An antibody Fv against the DNA/RNA-binding protein Alba

The starting design was an antibody Fv that sat against a largely helical surface of the DNA/RNA-binding protein Alba from the DPANN group.

Target sequence: MPENKPENDNVVLIGKKPTIGYVLAVLTQLSQGAKEVVIRARGKQIARAVTVLELLKRKYRPDIKTKSITTSTEDVPKEDGKVTKVSAIEIIVEA

Starting design: VH: EVQLVESGGGLVQPGGSLRLSCAASGFTISSHPMHWVRQAPGKGLEWVASILPIGGFTYYADSVKGRFTISADTSKNTAYLQMNSLRAEDTAVYYCAREYSLETIYFDYWGQGTLVTVSS VL: DIQMTQSPSSLSASVGDRVTITCRASQSINNDVAWYQQKPGKAPKLLIYSASSLQSGVPSRFSGSRSGTDFTLTISSLQPEDFATYYCQQYYKSPATFGQGTKVEIK

Backbone model:
């Protein structure tokens, strides 16, 4: 059953909602059989992404492995239609 | 006022079953992880099980894994501990405890406890 | 699992005494220690969290401190209502674990 949901692509995009919601999203993906979950965030949300990882490691999945943490610069559209650059993080955790 | 009220303890024979209840008031259990912590007579505190009610994720001490099941009914604001295949070493006062927040594992409120005695 | 080694297992003291109870963690745990007071026949009551922060309603004669992996609960002037058993608990990493307890008895 879980192998029939590749569209979920096991990506959790960190936004402005409460941190626990993102932790639950990761836990749900893992409970559905995902071998890896990808946590992505930009700008100020990078801190929340790190908090999500720490809550998994300390509390909600202490046996989880951190496969990789990478940073990048991404282009993001501005209000005026132009592009600005923002910092980004990608965290990959393994079941 | 936050209150936790346990019930369901009693005397049971080895191999038997009991279901404990923890009725919460003054807060919504969906916003706090709920725990069972036990204390054998004359002994210290031992964590038993936890539930994150909004996601239904459960966690167990090795000593009870496979025998005990924690659950929650958010519509009744109540947590439960189903205890199966009980052994003499499960004899204890069982406390329901509220975790302060979703980001910590310390317990700011405890119920009064309910005694479980497993004896032939 | 992170072990919390609590000492002493018991102590006798008089009203007005300064009482010190120690917990040692088996690894670094930051300040993630809580202290509880338990009176006979009663549930534990949270006294201190984050190693040194007093829970609301807890008298100021209770204090907590940390030195490395050693954590200390101090009662600066013991009162009659303070005769109880005290437990430390780490919450740095699941599962939560408790010290063995320290019984504070009247001398």
């Amino acid at each position: 059953m879980p192998e029939n949901k590749p569209e979920n692509d096991n990506v959790v995009l960190i936004g402005k909602k409460p941190t626990i919601g993102y932790v639950l999203a990761v836990l749900t993906q893992l409970s559905q059989g995902a071998k890896e979950v990808v946590i992505r965030a930009r700008g100020k949300q990078i801190a929340r992404a790190v908090t999500v990882l720490e809550l998994l490691k300390r509390k909600y999945r202490p046996d989880i492995k951190t496969k990789s943490i990478t940073t990048s610069t991404e282009d993001v559209p501005k209000e005026d239609g132009k592009v600005t650059k923002v910092s980004a993080i990608e965290i990959i955790v393994e079941a | 006022e936050v209150q936790l009220v346990e019930s369901g303890g009693g005397l049971v024979q080895p191999g038997g079953s009991l279901r404990l209840s923890c009725a919460a008031s003054g807060f919504t259990i969906s916003s706090h992880p709920m725990h069972w912590v036990r204390q054998a007579p004359g002994k210290g505190l031992e964590w038993v099980a936890s539930i994150l009610p909004i996601g239904g994720f459960t966690y167990y001490a090795d000593s009870v894994k496979g025998r005990f099941t924690i659950s929650a009914d958010t519509s009744k604001n109540t947590a439960y501990l189903q205890m199966n295949s009980l052994r003499a070493e499960d004899t204890a006062v069982y406390y329901c405890a509220r975790e302060y927040s979703l980001e910590t594992i310390y317990f700011d409120y405890w119920g009064q406890g309910t005694l479980v005695t497993v004896s032939s | 699992d992170i072990q919390m080694t609590q000492s002493p297992s018991s102590l006798s003291a008089s009203v007005g005494d300064r009482v010190t109870i120690t917990c040692r963690a088996s690894q670094s745990i930051n300040n993630d220690v809580a202290w509880y007071q338990q009176k006979p026949g009663k549930a534990p009551k949270l006294l201190i969290y984050s190693a040194s922060s007093l829970q609301s309603g807890v008298p100021s004669r209770f204090s907590g401190s940390r030195s490395g992996t050693d954590f200390t609960l101090t009662i600066s002037s013991l009162q009659p209502e303070d005769f109880a058993t005290y437990y430390c608990q780490q919450y740095y990493k699941s599962p939560a674990t408790f010290g063995q307890g320290t019984k504070v008895e009247i001398k």

All structures and outcomes here were computed, so each verdict describes the quality of a predicted interface and has no experiment behind it. Binder residues carry the prefix H: or L: for the heavy or light chain, and target residues have no prefix. Numbering runs sequentially along each chain.

CDR-H3 gathered around target Lys59, with a salt bridge from H:Glu99, hydrogen bonds from the backbone of H:Ser101, H:Leu102 and H:Thr104, and packing from H:Ile105. CDR-H2 covered a hydrophobic patch formed by target Leu24, Leu27 and Tyr60, while the light chain mainly engaged Arg58. Each new design was made from the best so far, called the baseline, and compared with it.

The first design carried L:p.Asp32Tyr, replacing a CDR-L1 aspartate that formed a salt bridge with target Arg58. The mutation was predicted to be tolerated, and the baseline stayed as it was. The tyrosine packed against the same arginine, suggesting that an aromatic contact could roughly make up for the lost charge pair.

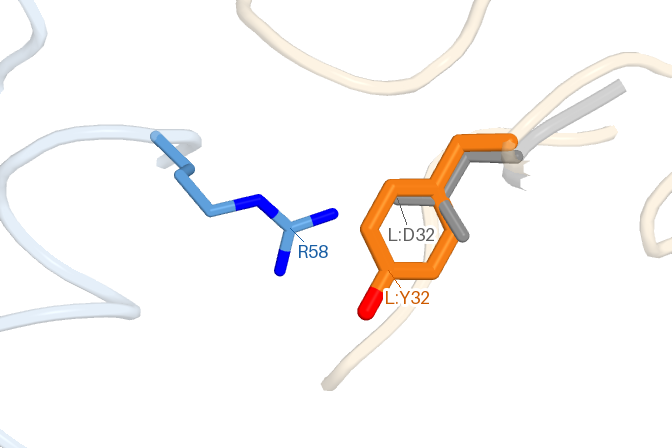
L:p.Asp32Tyr is shown beside target Arg58, with the old side chain in gray, the new one in orange and the target in blue. Here and below, any dashes link polar atoms that lie close in one sampled model; the description keeps to bonds found in a majority of the models.

The next design combined H:p.Gly55Tyr + H:p.Thr104Glu. The CDR-H2 glycine had grazed target Leu24, and the CDR-H3 threonine had hydrogen-bonded to Lys59 through its backbone. The pair scored below the baseline. The tyrosine packed against Ile20 and Leu24, but H:Ile54 lost its packing on Leu24, and the glutamate hardly reached Lys59. The hydrogen bonds from H:Ser101 to Lys59 and from H:Tyr59 to Tyr60 also disappeared. These losses probably outweighed the added packing, though neither mutation could be blamed alone.

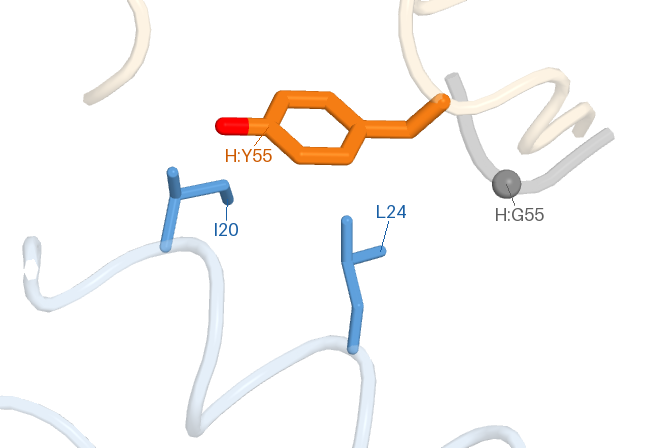
H:p.Gly55Tyr is shown with target Ile20 and Leu24.

In CDR-H1, H:p.Pro33Met replaced a proline that lay at the fringe of target Lys59 and Tyr60. Predicted affinity rose, and this design became the baseline. Methionine touched the same residues just as lightly, so the contacts did not explain the gain.

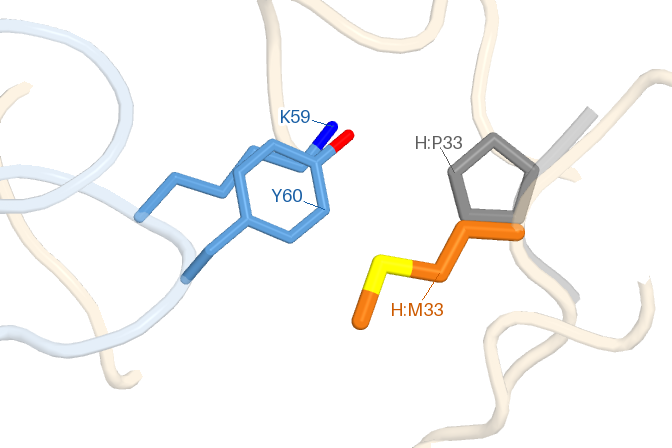
H:p.Pro33Met is shown near target Lys59 and Tyr60.

On this new background, L:p.Asp32Tyr again replaced the aspartate paired with target Arg58. The design scored level with the baseline and was not kept. Tyrosine once more packed against the arginine, while the backbone of L:Tyr91 gained a hydrogen bond to Arg58 and L:Tyr92 lost its packing there. The exchanges appeared to cancel out.

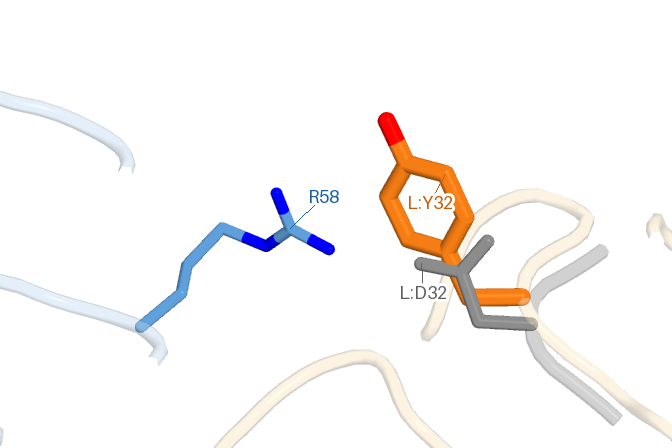
L:p.Asp32Tyr is shown next to target Arg58.

The following design carried L:p.Asp32Tyr + L:p.Tyr91His, changing both the salt-bridging aspartate and a CDR-L3 tyrosine that only brushed target Arg58. The combination was predicted to be advantageous, and both mutations entered the baseline. L:Tyr32 packed against Arg58 and the backbone of L:His91 hydrogen-bonded to it, while L:Tyr92 lost its packing. Since the position 32 mutation alone had been neutral, histidine seemed to make the difference, at least in this pairing. The reason was unclear, because L:Tyr91 had formed the same backbone bond in the preceding design.

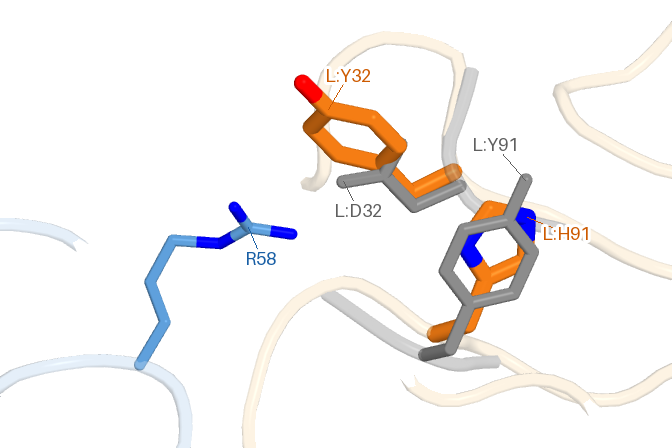
L:p.Asp32Tyr + L:p.Tyr91His is shown with target Arg58.

H:p.Leu52Pro + H:p.Leu102Val altered two leucines. H:Leu52 had rested on target Tyr60, and H:Leu102 had packed against Ile20 while its backbone bonded to Lys59 and Tyr60. Predicted affinity fell sharply. Valine preserved the contacts at position 102, and H:Met33 gained packing on Lys59, but the proline scarcely reached Tyr60. Poorer cover of that ring, or strain from proline in CDR-H2, was a plausible cause, although the valine could have contributed.

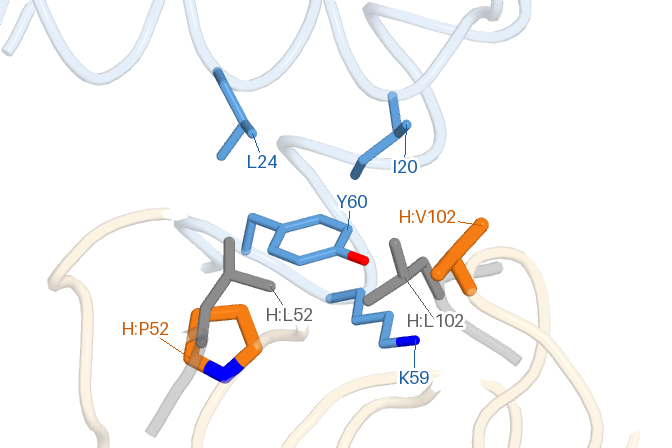
H:p.Leu52Pro + H:p.Leu102Val is shown with target Ile20, Leu24, Lys59 and Tyr60.

In CDR-L3, L:p.Tyr92Lys changed a residue whose backbone hydrogen-bonded to target Arg58. Predicted affinity was essentially unchanged, and the baseline stood. Lysine kept that bond, although L:Ser94 lost its hydrogen bond to the backbone of Lys59. A contact made through the main chain probably placed few demands on the side chain.

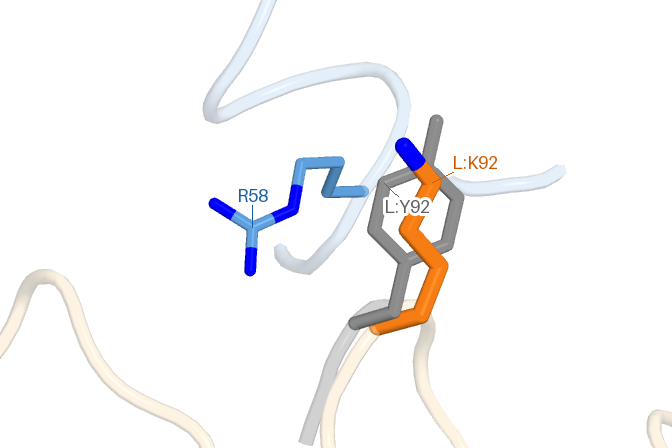
L:p.Tyr92Lys is shown beside target Arg58.

H:p.Thr104Ser + L:p.His91Pro changed two residues that also used their backbones, the threonine bonding to target Lys59 and the histidine to Arg58. This design scored far below the baseline. Serine kept its bond, but proline made no lasting contact with the target. H:Ser101 and H:Ile105 lost their bond and packing, respectively, with Lys59, and H:Glu103 no longer packed against Leu55. New packing of H:Leu52 on Leu24 and L:Tyr92 on Arg58 did not compensate. Proline restricts the backbone and may have disturbed both CDR-L3 and neighboring CDR-H3, but its effect was not isolated.

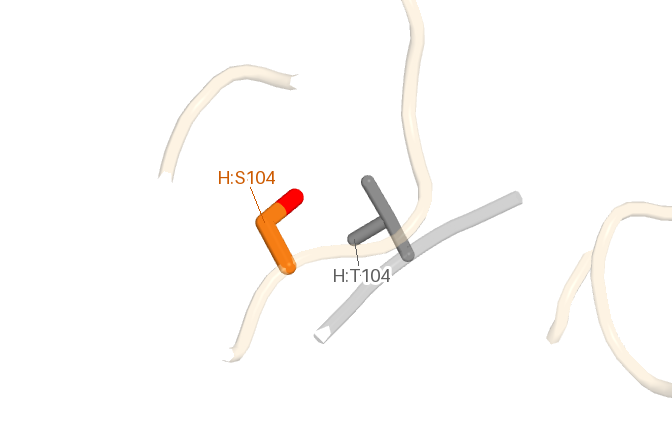
H:p.Thr104Ser is shown with no target residue near enough to be drawn.

Next came H:p.Phe57Ser + L:p.Tyr92Glu. The CDR-H2 phenylalanine had lain across target Leu24 and Leu27, and the tyrosine had made its backbone bond to Arg58. Together the mutations were expected to reduce affinity greatly. Glutamate retained the bond, whereas serine made only a glancing contact with Leu27. A small polar group is a poor partner for leucines, so loss of the ring was the likelier cause, though the added charge could not be excluded.

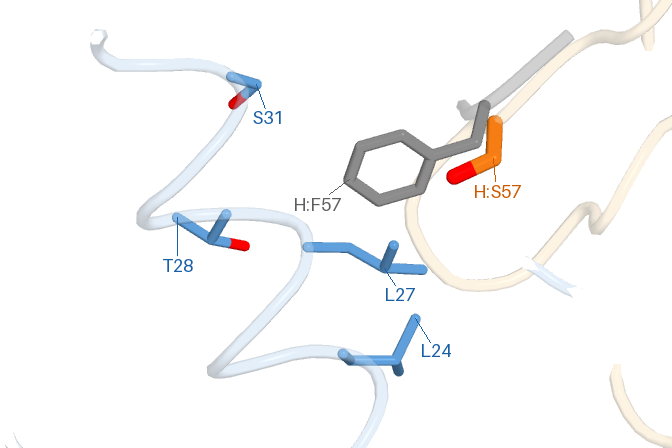
H:p.Phe57Ser is shown with target Leu24, Leu27, Thr28 and Ser31.

Nearby, H:p.Tyr59Arg replaced a tyrosine that packed against target Tyr60 and hydrogen-bonded to its backbone. The mutation was predicted to be damaging. Arginine made neither contact and lay against Pro62 instead. The site seemed to suit tyrosine because it offers a flat ring and a hydrogen-bonding group in one rigid side chain.

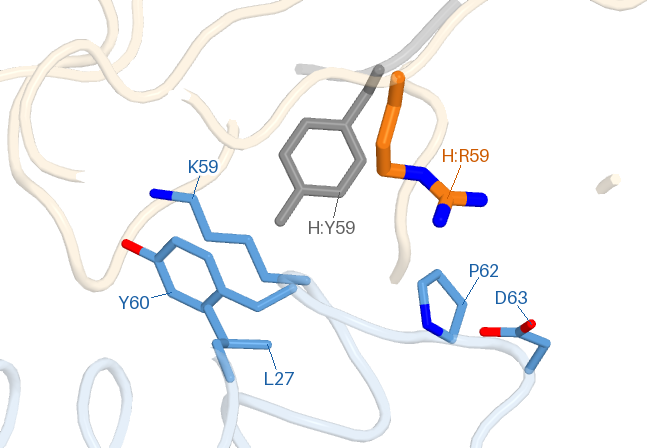
H:p.Tyr59Arg is shown with target Leu27, Lys59, Tyr60, Pro62 and Asp63.

Another design carried H:p.Phe57Thr + L:p.Ser94Asp. The phenylalanine had covered target Leu24 and Leu27. The CDR-L3 serine had shared a backbone-to-backbone hydrogen bond with Arg58, bonded to the backbone of Lys59 and packed against that lysine. Predicted affinity dropped steeply. The Fv could not be placed reliably on the target, so no new contacts could be described. Weakening the hydrophobic patch and the polar network together may have left too little to fix its position.

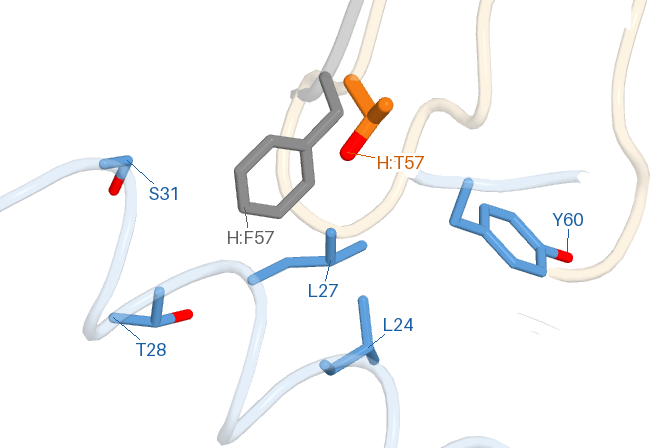
H:p.Phe57Thr is overlaid on the earlier design's pose, with target Leu24, Leu27, Thr28, Ser31 and Tyr60.

H:p.Phe57Leu + L:p.His91Arg exchanged the ring over target Leu24 and Leu27 and the histidine whose backbone bonded to Arg58. The pair was predicted to be severely damaging. Leucine still packed against both target leucines, but arginine lost the backbone bond and only skimmed Arg58 and Lys59. Packing of H:Ile54 on Leu24 and of L:Ser94 on Lys59 was lost, while H:Leu52 gained contact with Ile20. A long, positive side chain may have been unwelcome beside two basic target residues, although leucine could also have been an imperfect substitute for the ring.

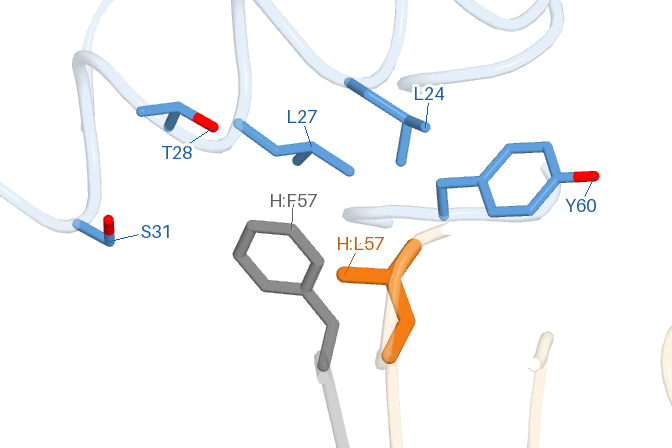
H:p.Phe57Leu is shown with target Leu24, Leu27, Thr28, Ser31 and Tyr60.

L:p.Tyr92Phe removed the hydroxyl from the tyrosine whose backbone bonded to target Arg58. The design scored about the same as the baseline and was not carried forward. The bond persisted, again suggesting that the main chain mattered more here than the side chain.

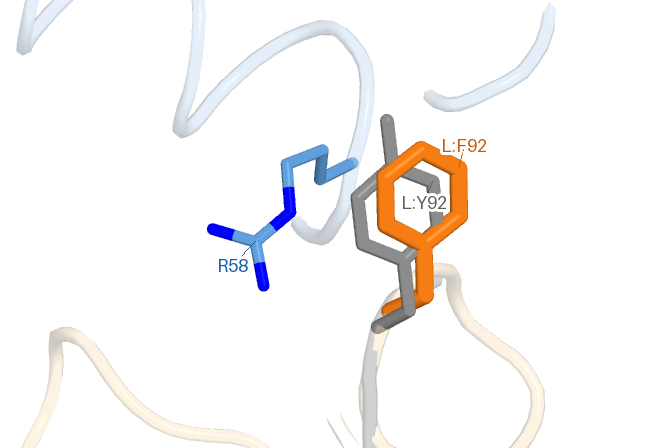
L:p.Tyr92Phe is shown next to target Arg58.

H:p.Leu52Ala + H:p.Leu102Pro replaced the leucine resting on target Tyr60 and the leucine that packed against Ile20 and bonded to Lys59 and Tyr60. The combination was expected to hurt binding. Proline maintained the contacts at position 102, but alanine was left at the edge of Tyr60. As in the earlier design at these positions, a shorter residue 52 accompanied a poorer result, which pointed to a need for hydrophobic bulk there without proving it.

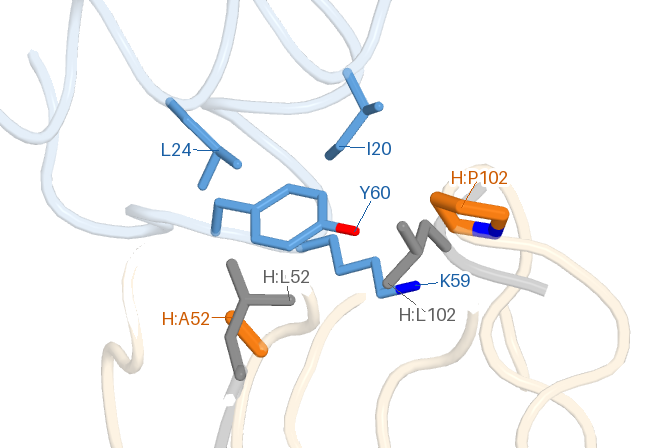
H:p.Leu52Ala + H:p.Leu102Pro is shown with target Ile20, Leu24, Lys59 and Tyr60.

In H:p.Phe57Lys + L:p.Tyr92Val, the outgoing residues were the phenylalanine on target Leu24 and Leu27 and the tyrosine bonded through its backbone to Arg58. The design scored far below the baseline. No trustworthy binding arrangement emerged, so contacts could not be compared. Position 92 had accepted other side chains, making a charge on the hydrophobic patch the more probable cause, but valine was never tested alone.

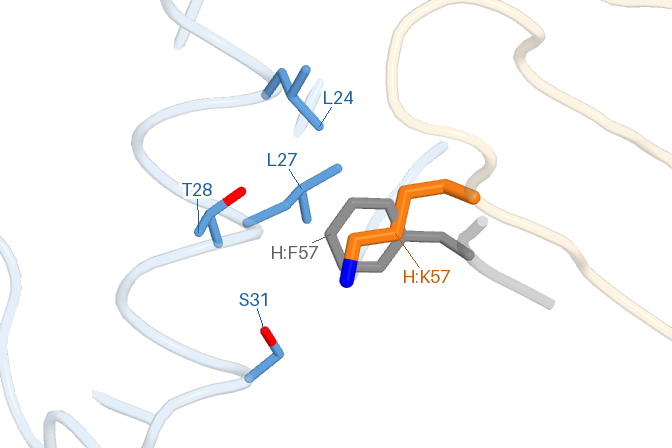
H:p.Phe57Lys is shown with target Leu24, Leu27, Thr28 and Ser31.

H:p.Pro53Ile + H:p.Glu99Asp changed a CDR-H2 proline with no consistent target contact and the CDR-H3 glutamate that formed a salt bridge with target Lys59. The pair was expected to enhance affinity and joined the baseline. Isoleucine likewise stayed off the target, and aspartate kept the salt bridge. Elsewhere, H:Met33 now packed against Lys59 and Tyr60, and H:Leu52 against Leu24. The shorter acid may have let the target sit closer, or removing proline may have let CDR-H2 settle, and the two effects could not be separated.

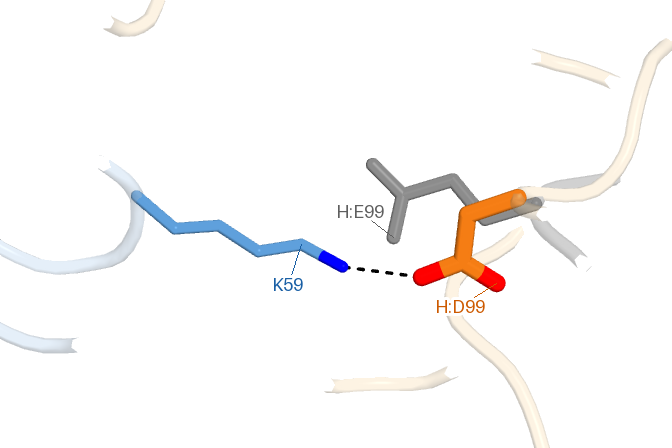
H:p.Glu99Asp is shown with target Lys59.

H:p.Ile105Pro replaced a CDR-H3 isoleucine that packed against target Lys59. Predicted affinity fell. Proline still packed there, but the lysine lost its hydrogen bond from the backbone of H:Thr104 and its packing with H:Met33. The constrained ring probably shifted the adjacent backbone out of its bonding position.

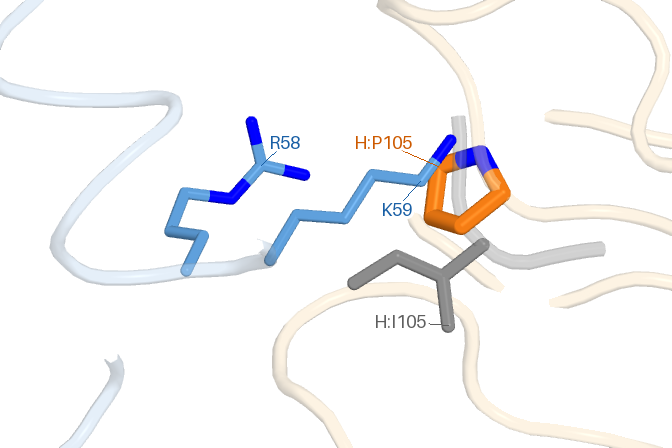
H:p.Ile105Pro is shown with target Arg58 and Lys59.

The best design overall carried H:p.Pro33Met + H:p.Pro53Ile + H:p.Glu99Asp + L:p.Asp32Tyr + L:p.Tyr91His. It scored far above the starting design, and its interface was predicted with confidence.

Final design: VH: EVQLVESGGGLVQPGGSLRLSCAASGFTISSHMMHWVRQAPGKGLEWVASILIIGGFTYYADSVKGRFTISADTSKNTAYLQMNSLRAEDTAVYYCARDYSLETIYFDYWGQGTLVTVSS VL: DIQMTQSPSSLSASVGDRVTITCRASQSINNYVAWYQQKPGKAPKLLIYSASSLQSGVPSRFSGSRSGTDFTLTISSLQPEDFATYYCQQHYKSPATFGQGTKVEIK

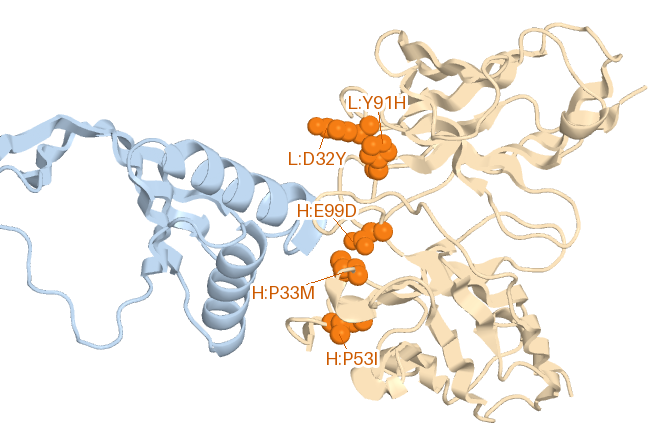
The whole final complex is shown with the target in pale blue, the binder in pale orange and the side chains that differ from the start as orange spheres.

The predictions favored a binder that enclosed target Lys59, with an acid at H:99, backbone hydrogen bonds from H:101, H:102 and H:104, and nonpolar packing from H:Met33 and H:Ile105. The preferred acid was aspartate, tested only together with H:Ile53. At target Arg58 they favored L:Tyr32 combined with L:His91, supported by backbone bonds from CDR-L3, including that of L:Ser94. A salt bridge was dispensable there, and L:92 accepted lysine or phenylalanine.

Over target Ile20, Leu24, Leu27 and Tyr60, the predictions favored sizable hydrophobic or aromatic side chains, supplied by H:Leu52, H:Ile54, H:Phe57, H:Tyr59 and H:Leu102. Single mutations argued against arginine at H:59 and proline at H:105. Paired mutations argued, less directly, against small or charged residues at H:57, shorter side chains at H:52, and proline or arginine at L:91. Overall, the favored designs kept the hydrophobic patch covered and preserved the backbone hydrogen bonds around Arg58 and Lys59.